Researcher: The target is an HPF/RaiA family ribosome-associated protein from a Phycisphaeraceae bacterium: MKINVRSRTSQVTPSIREWAERRVLFALGQFSARLRVVHVCLSDENGPKGGADQRCLMEARMTPGRGVVAEDRDPDLYAAVSRAAERLGRRVREGLDRERSARRAAPSHRGSRRSGATP

The starting nanobody, numbered sequentially along its chain, is: EVQLVESGGGLVQPGGSLRLSCTTSTSLSRLFMVGWYRQAPGKQRELVASIFRSGPALYADSMKGRFTISRDNARNTVFLEMNNLTTEDTAVYYCNAFRTTSGGDIESYWGQGTQVTVSS

A model of the two together, with the target as the first chain:
Amino acid sequence: MKINVRSRTSQVTPSIREWAERRVLFALGQFSARLRVVHVCLSDENGPKGGADQRCLMEARMTPGRGVVAEDRDPDLYAAVSRAAERLGRRVREGLDRERSARRAAPSHRGSRRSGATP
Amino acid sequence: EVQLVESGGGLVQPGGSLRLSCTTSTSLSRLFMVGWYRQAPGKQRELVASIFRSGPALYADSMKGRFTISRDNARNTVFLEMNNLTTEDTAVYYCNAFRTTSGGDIESYWGQGTQVTVSS
């Protein structure tokens, strides 16, 4: 799995890049065998007006499976990243749980999804 | 090809303490992150704590300050000190580590787990 960090509105500092990588691994590391890449997109939603809301949008691209998206906002960019990662982790877990439940319920000839469970 | 070996699990009474160890087959300086996960019967695996090559350790909110993660670089070992244990802490505890390759890929390694049982 890879983690890509970018910003729409400013430079990505080494500090925020490392924080995003830590928080993504903290939330999602146990699912790494099912993740191709996590995209992290940062933006300042209020611009030059001050009192900015920082936005963190994350997309987990699964293998196999559909992409999972989460976002959060906070005046503090580090907090926005932390909560977005936590939300993404919860949504990825929920998607994998649904796959596991579907596999256990499937008839014998419906087993095309052999890689479904997390470790 | 990193091997992780957990030890220190066992049976303990409520209110008791245990110290788990995870010994790695490589220098801890080569690992981006080492963490402890746990899995209780019928539940999903959950993160307990992580320690990084640099920067502060991170803890799951559910720990409530009862658990401490630490490392001994000379012995290639990461510890989880667990205090004031309750029956809700009964689980298999897994050591996990991540290494970043030169290509930017993140490789994951898992131990076999150690059982912790909190029972009167």

Modeller: All structures and binding effects here come from computed models of the complex, not from measurements.

Researcher: What does F32V in CDR1 do?

Modeller: It is predicted to stabilize the complex. Valine still meets the target's helical L25, and the binder's F52 gains contact with target F26, so the smaller side chain may let neighbours settle closer. F32V is kept.

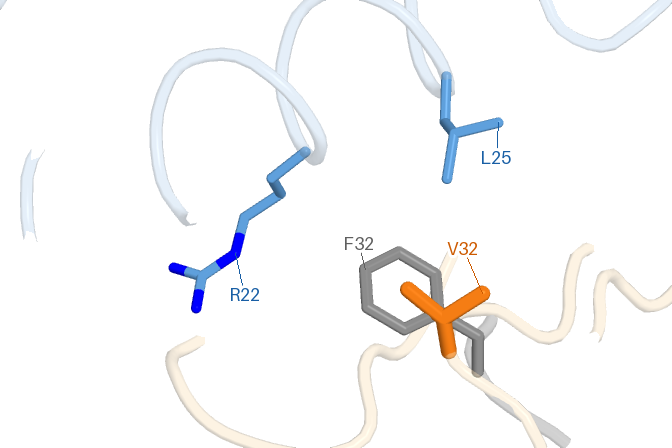
F32V near target R22 and L25, with the old side chain gray, the new one orange and target residues blue. These views use one predicted model apiece and draw its polar contacts as dashes; the text follows the consensus of the predictions, so the two can differ.

Researcher: And F98W in CDR3?

Modeller: Computed binding goes down sharply. Phenylalanine lies against target L25 and G29, whereas with tryptophan the nanobody cannot be placed reliably. The larger ring probably lacks room.

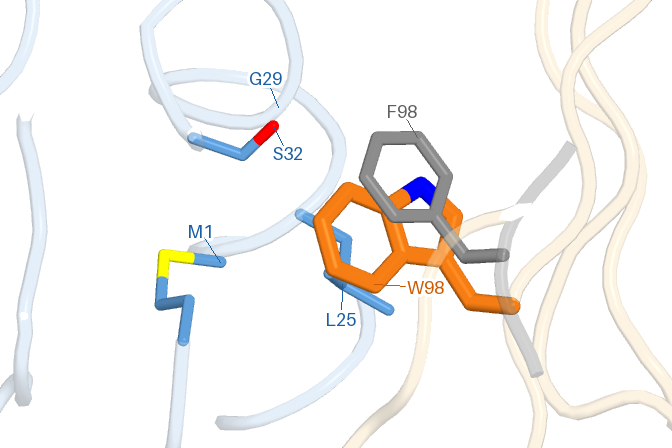
F98W with target M1, L25, G29 and S32.

Researcher: What about F98L with G103S?

Modeller: The modelled interaction gets stronger, and both are kept. Leucine retains target L25 and G29, while position 103 still only grazes target K2. Binder R45 gains a hydrogen bond to target Q30, and binder L58 a contact with target R22. Neither mutation can be credited alone.

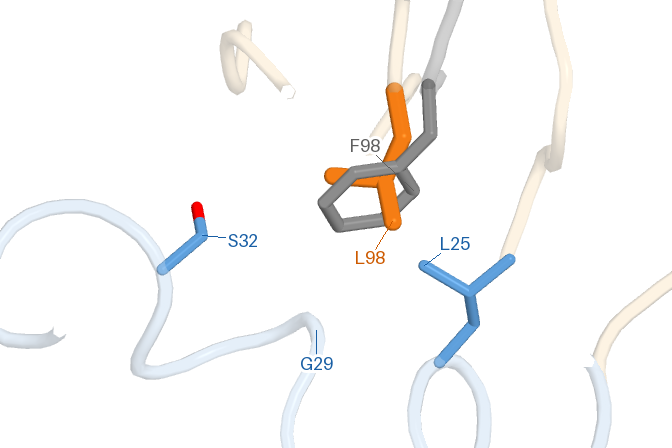
F98L with target L25, G29 and S32.

Researcher: How do L58W and G104W fare?

Modeller: They are computed to be highly unfavorable. L58 rests on target R22, R23 and F26, and G104 skims target M1 and K2. No dependable pose emerges afterwards, perhaps because one or both tryptophans crowd the interface.

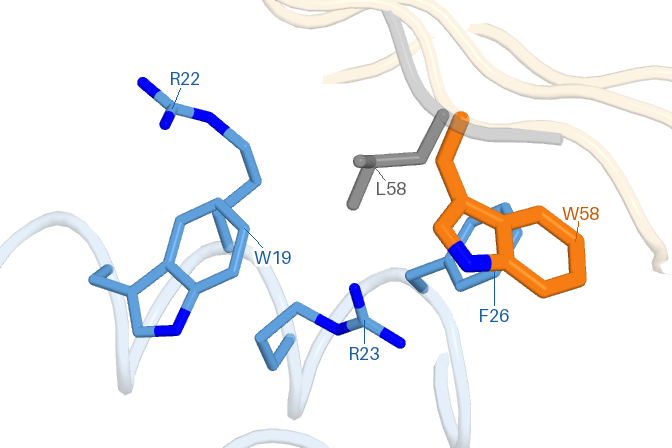
L58W laid onto the earlier design's pose, with target W19, R22, R23 and F26.

Researcher: And V32L, S50H and L58H together?

Modeller: This candidate is predicted to bind far more weakly. The original residues cover target R22, R23, L25 and F26, but the new contacts are uncertain. Polar histidines may suit the nonpolar F26 ring poorly.

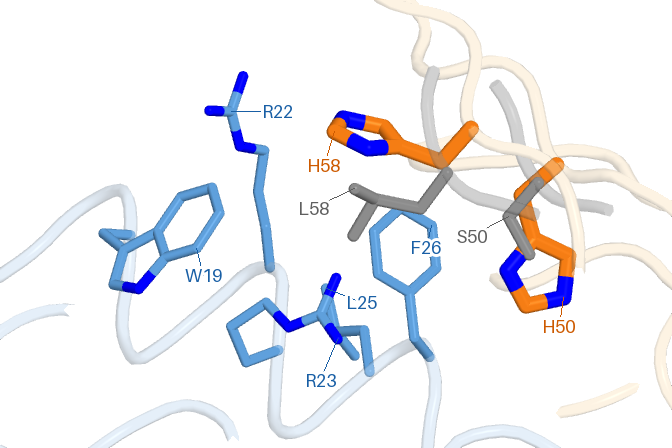
L58H and S50H with target W19, R22, R23, L25 and F26.

Researcher: What happens with L58F and D105E?

Modeller: Computed binding goes down. F58 adds target W19 to leucine's contacts, and the longer E105 hydrogen-bonds to the backbone of target M1. However, binder F52 loses target F26 and binder I106 loses target I3, which may outweigh those gains.

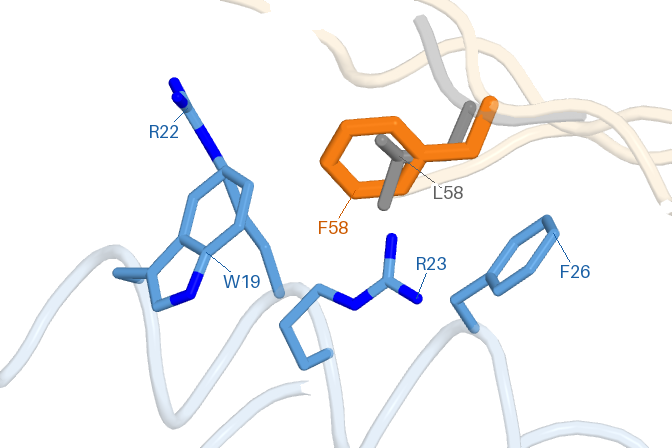
L58F with target W19, R22, R23 and F26.

Researcher: What about S50L, P56R and S103D?

Modeller: They are predicted to destabilize the complex severely. S50 sits against target F26, while P56 and S103 only brush target R22 and K2, respectively. Crowding at 50 or repulsion between arginines is plausible, but there is no trustworthy pose to check.

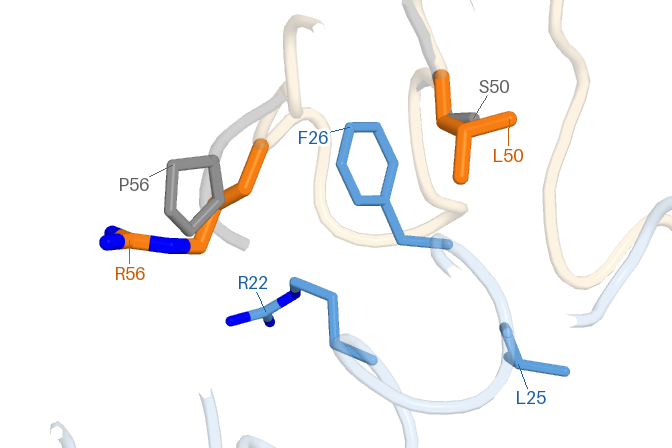
P56R and S50L laid onto the earlier design's pose, with target R22, L25 and F26.

Researcher: And F52L, S54T and G55R, all in CDR2?

Modeller: The modelled interaction gets much weaker. R55 forms a salt bridge with target E18, but L52 loses target F26, and the backbone hydrogen bond to target R22 passes from binder position 54 to P56. The charge pair apparently cannot make up for lost packing.

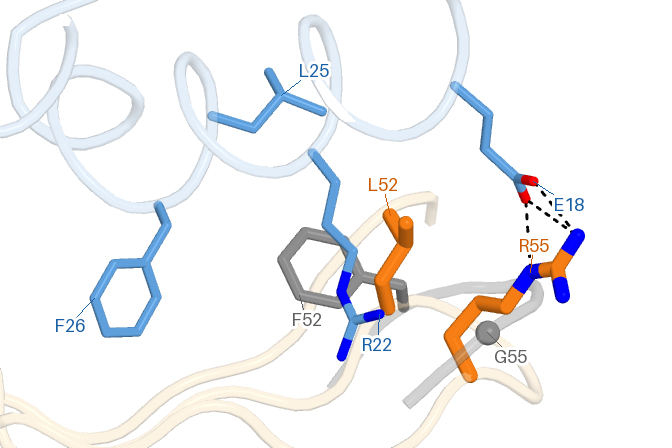
F52L and G55R with target E18, R22, L25 and F26.

Researcher: What do F52W and D105T give?

Modeller: Computed binding drops steeply. W52 trades target F26 for L25, and binder V32 and M33 lose their hold on L25, as though displaced by the bigger ring. T105 keeps only a faint trace of aspartate's contact with target K2.

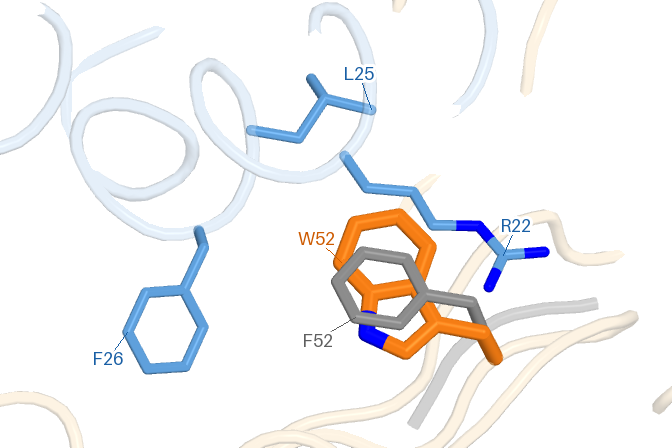
F52W with target R22, L25 and F26.

Researcher: And F52Q alone?

Modeller: It is computed to be unfavorable. Glutamine hydrogen-bonds to the backbone of target R22 but gives up F26, while hydrogen bonds elsewhere are both gained and lost. This suggests that ring-to-ring packing is worth more here than a polar contact.

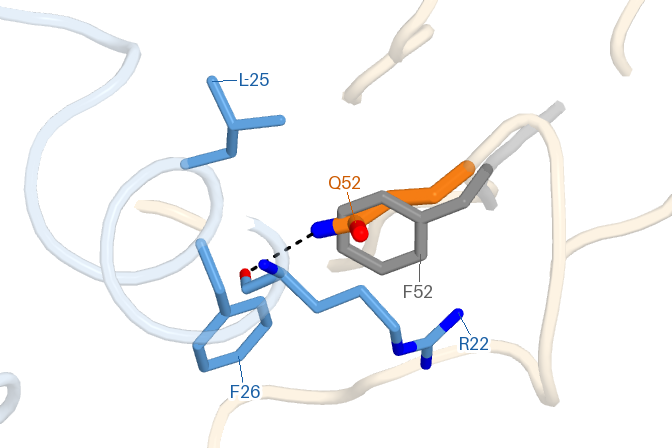
F52Q with target R22, L25 and F26.

Researcher: How about F52L with S108A?

Modeller: The pair is predicted to bind more weakly. Position 108 stays at the fringe, near target G29 and S32. L52 and binder S50 both lose target F26, and binder L58 loses target R22 and R23, so phenylalanine may help seat the whole CDR2 loop.

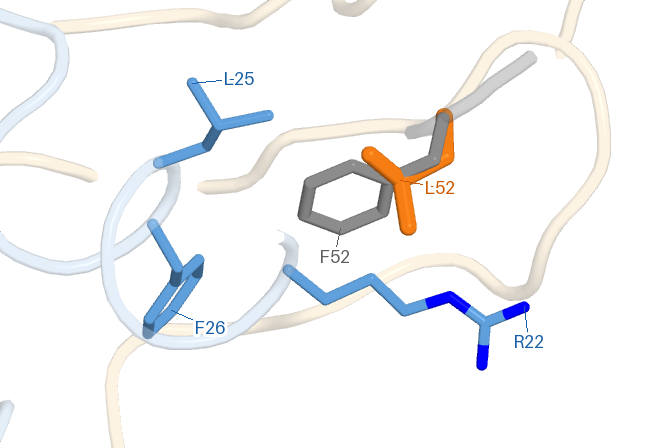
F52L with target R22, L25 and F26.

Researcher: What if A57P accompanies L58F and D105E?

Modeller: Computed binding is about level with the best design so far, which stays. F58 again reaches target W19, E105 bonds to target M1, and binder F52 loses target F26. This time binder I106 keeps target I3. Proline makes no steady contact, so it seems to offset the pair's cost indirectly.

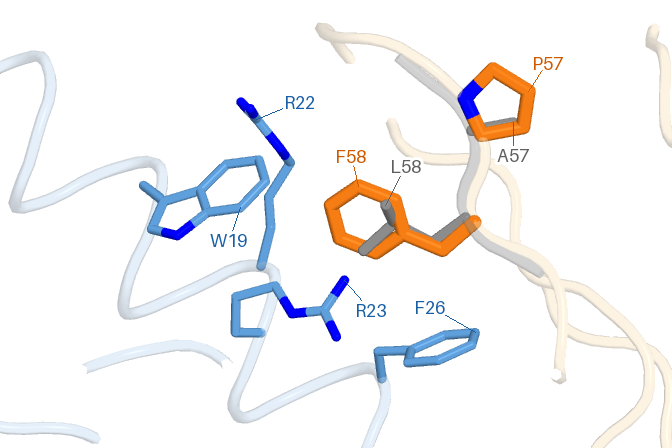
L58F and A57P with target W19, R22, R23 and F26.

Researcher: And S50Y with S108T?

Modeller: These are computed to be strongly unfavorable. T108 gains hydrogen bonds to target S32 and the G29 backbone, and Y50 still touches target F26. Yet binder V32, R45 and F52 lose their links to target L25, Q30 and F26, respectively. Tyrosine's bulk may wedge the surfaces apart.

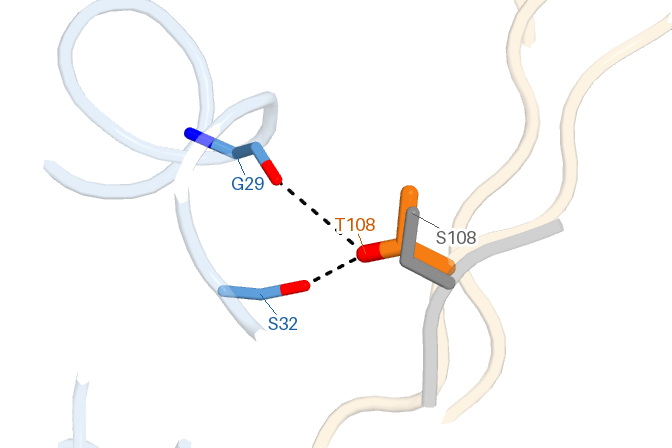
S108T with target G29 and S32.

Researcher: What does S103R do?

Modeller: The modelled interaction is essentially unchanged, and serine stays. Either side chain hardly reaches target K2, which suggests a tolerant position at the rim.

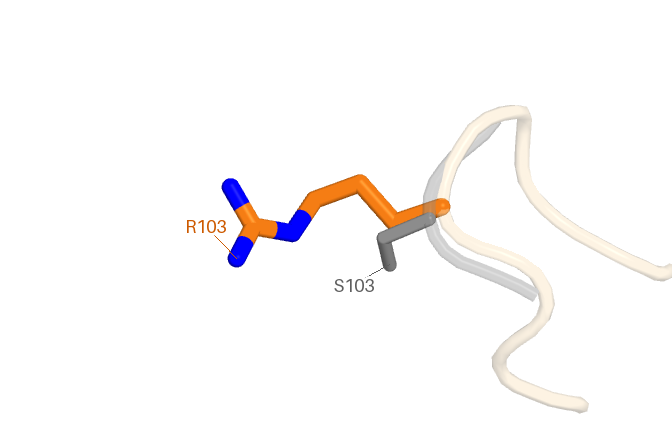
S103R, with no target residue close enough to draw.

Researcher: How do L58M, D105E and S108G fare?

Modeller: This candidate is predicted to bind more tightly and becomes the best design so far. Flexible methionine keeps target R22, R23 and F26, and binder F52 stays on F26 too. E105 shifts its packing from target K2 to M1 and bonds to that backbone, while G108 only skims target S32. Their separate shares are unresolved.

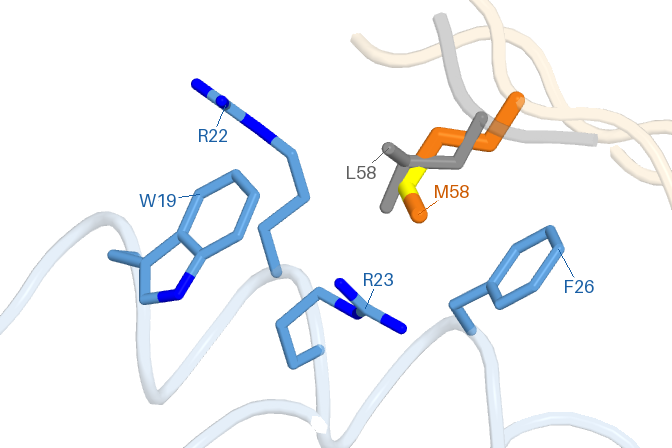
L58M with target W19, R22, R23 and F26.

Researcher: And S54I with Y109F?

Modeller: Computed binding holds steady, and neither is kept. Position 54 bonds to target R22 through the backbone, which isoleucine preserves. Neither ring at 109 has a lasting target contact.

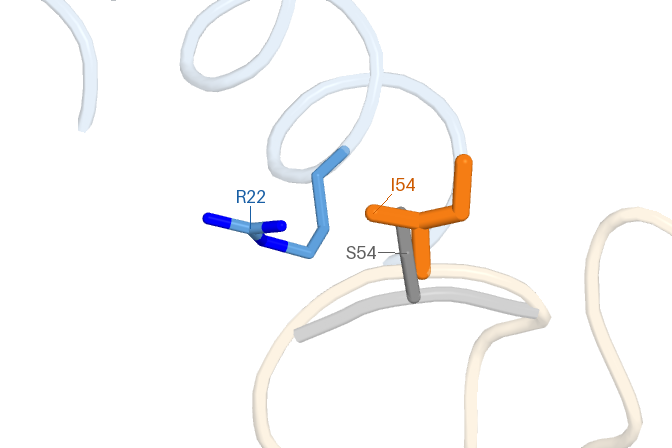
S54I with target R22.

Researcher: What about F52N, S54V and G108V?

Modeller: They are predicted to destabilize the complex greatly. V108 settles against target S32, but N52 loses target F26 and V54 loses the bond to target R22. Binder V32 and I106 also come off target L25 and I3, respectively. The missing ring is a likely contributor.

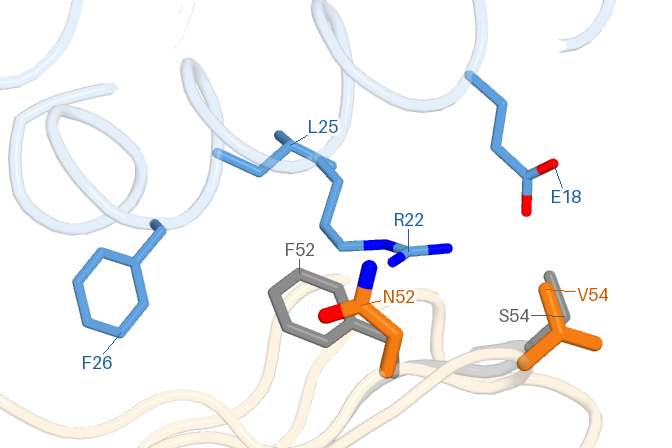
F52N and S54V with target E18, R22, L25 and F26.

Researcher: And M58L with E107L?

Modeller: The modelled interaction stays about the same, so neither is adopted. Leucine covers the same target residues as methionine, and position 107 remains marginal beside target S32. Binder E105 loses its hydrogen bond to target M1, so neither that bond nor methionine appears essential.

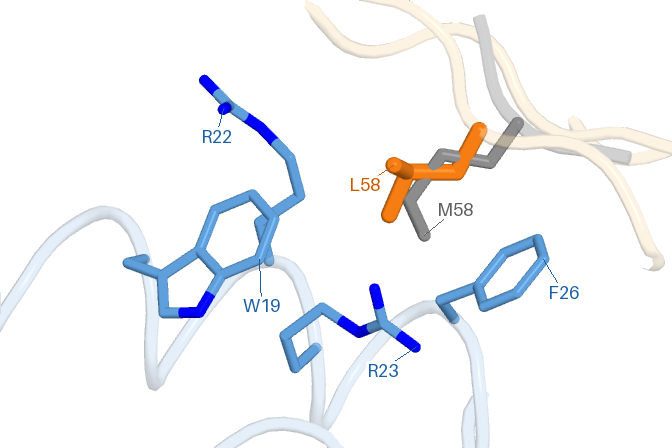
M58L with target W19, R22, R23 and F26.

Researcher: Which design is best overall?

Modeller: The one carrying F32V, L58M, F98L, G103S, D105E and S108G. It is predicted to bind far more tightly than the start, with a confidently modelled interface: EVQLVESGGGLVQPGGSLRLSCTTSTSLSRLVMVGWYRQAPGKQRELVASIFRSGPAMYADSMKGRFTISRDNARNTVFLEMNNLTTEDTAVYYCNALRTTSSGEIEGYWGQGTQVTVSS

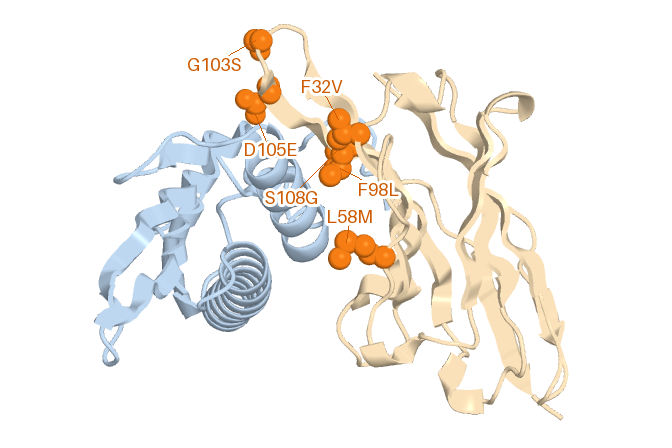
The final complex, with the target pale blue, the binder pale orange and the changed side chains as orange spheres.

Researcher: What does this target want from a binder?

Modeller: The predictions favor snug, mostly nonpolar cover of the target's helix around L25 and F26. Binder V32, M33, L98 and I106 gather on L25, while binder L47, S50, F52 and M58 surround F26. That calls for modest aliphatic side chains at 32 and 98, a small one at 50, phenylalanine at 52, and methionine or leucine at 58.

Around this core, binder E105 and I106 hydrogen-bond to the backbone of target M1, and binder S54 bonds to target R22. Framework Y37, W110, Q44 and R45 hold target Q30, R93 and D97, though no candidate varies them.

The predictions argue against replacing F52 or putting tryptophan at 98. They also disfavor enlarging S50 or placing tryptophan or histidine at 58, although that evidence comes only from combined mutations. New hydrogen bonds or salt bridges at the rim bring no computed gain when the packing on target L25 and F26 is disturbed.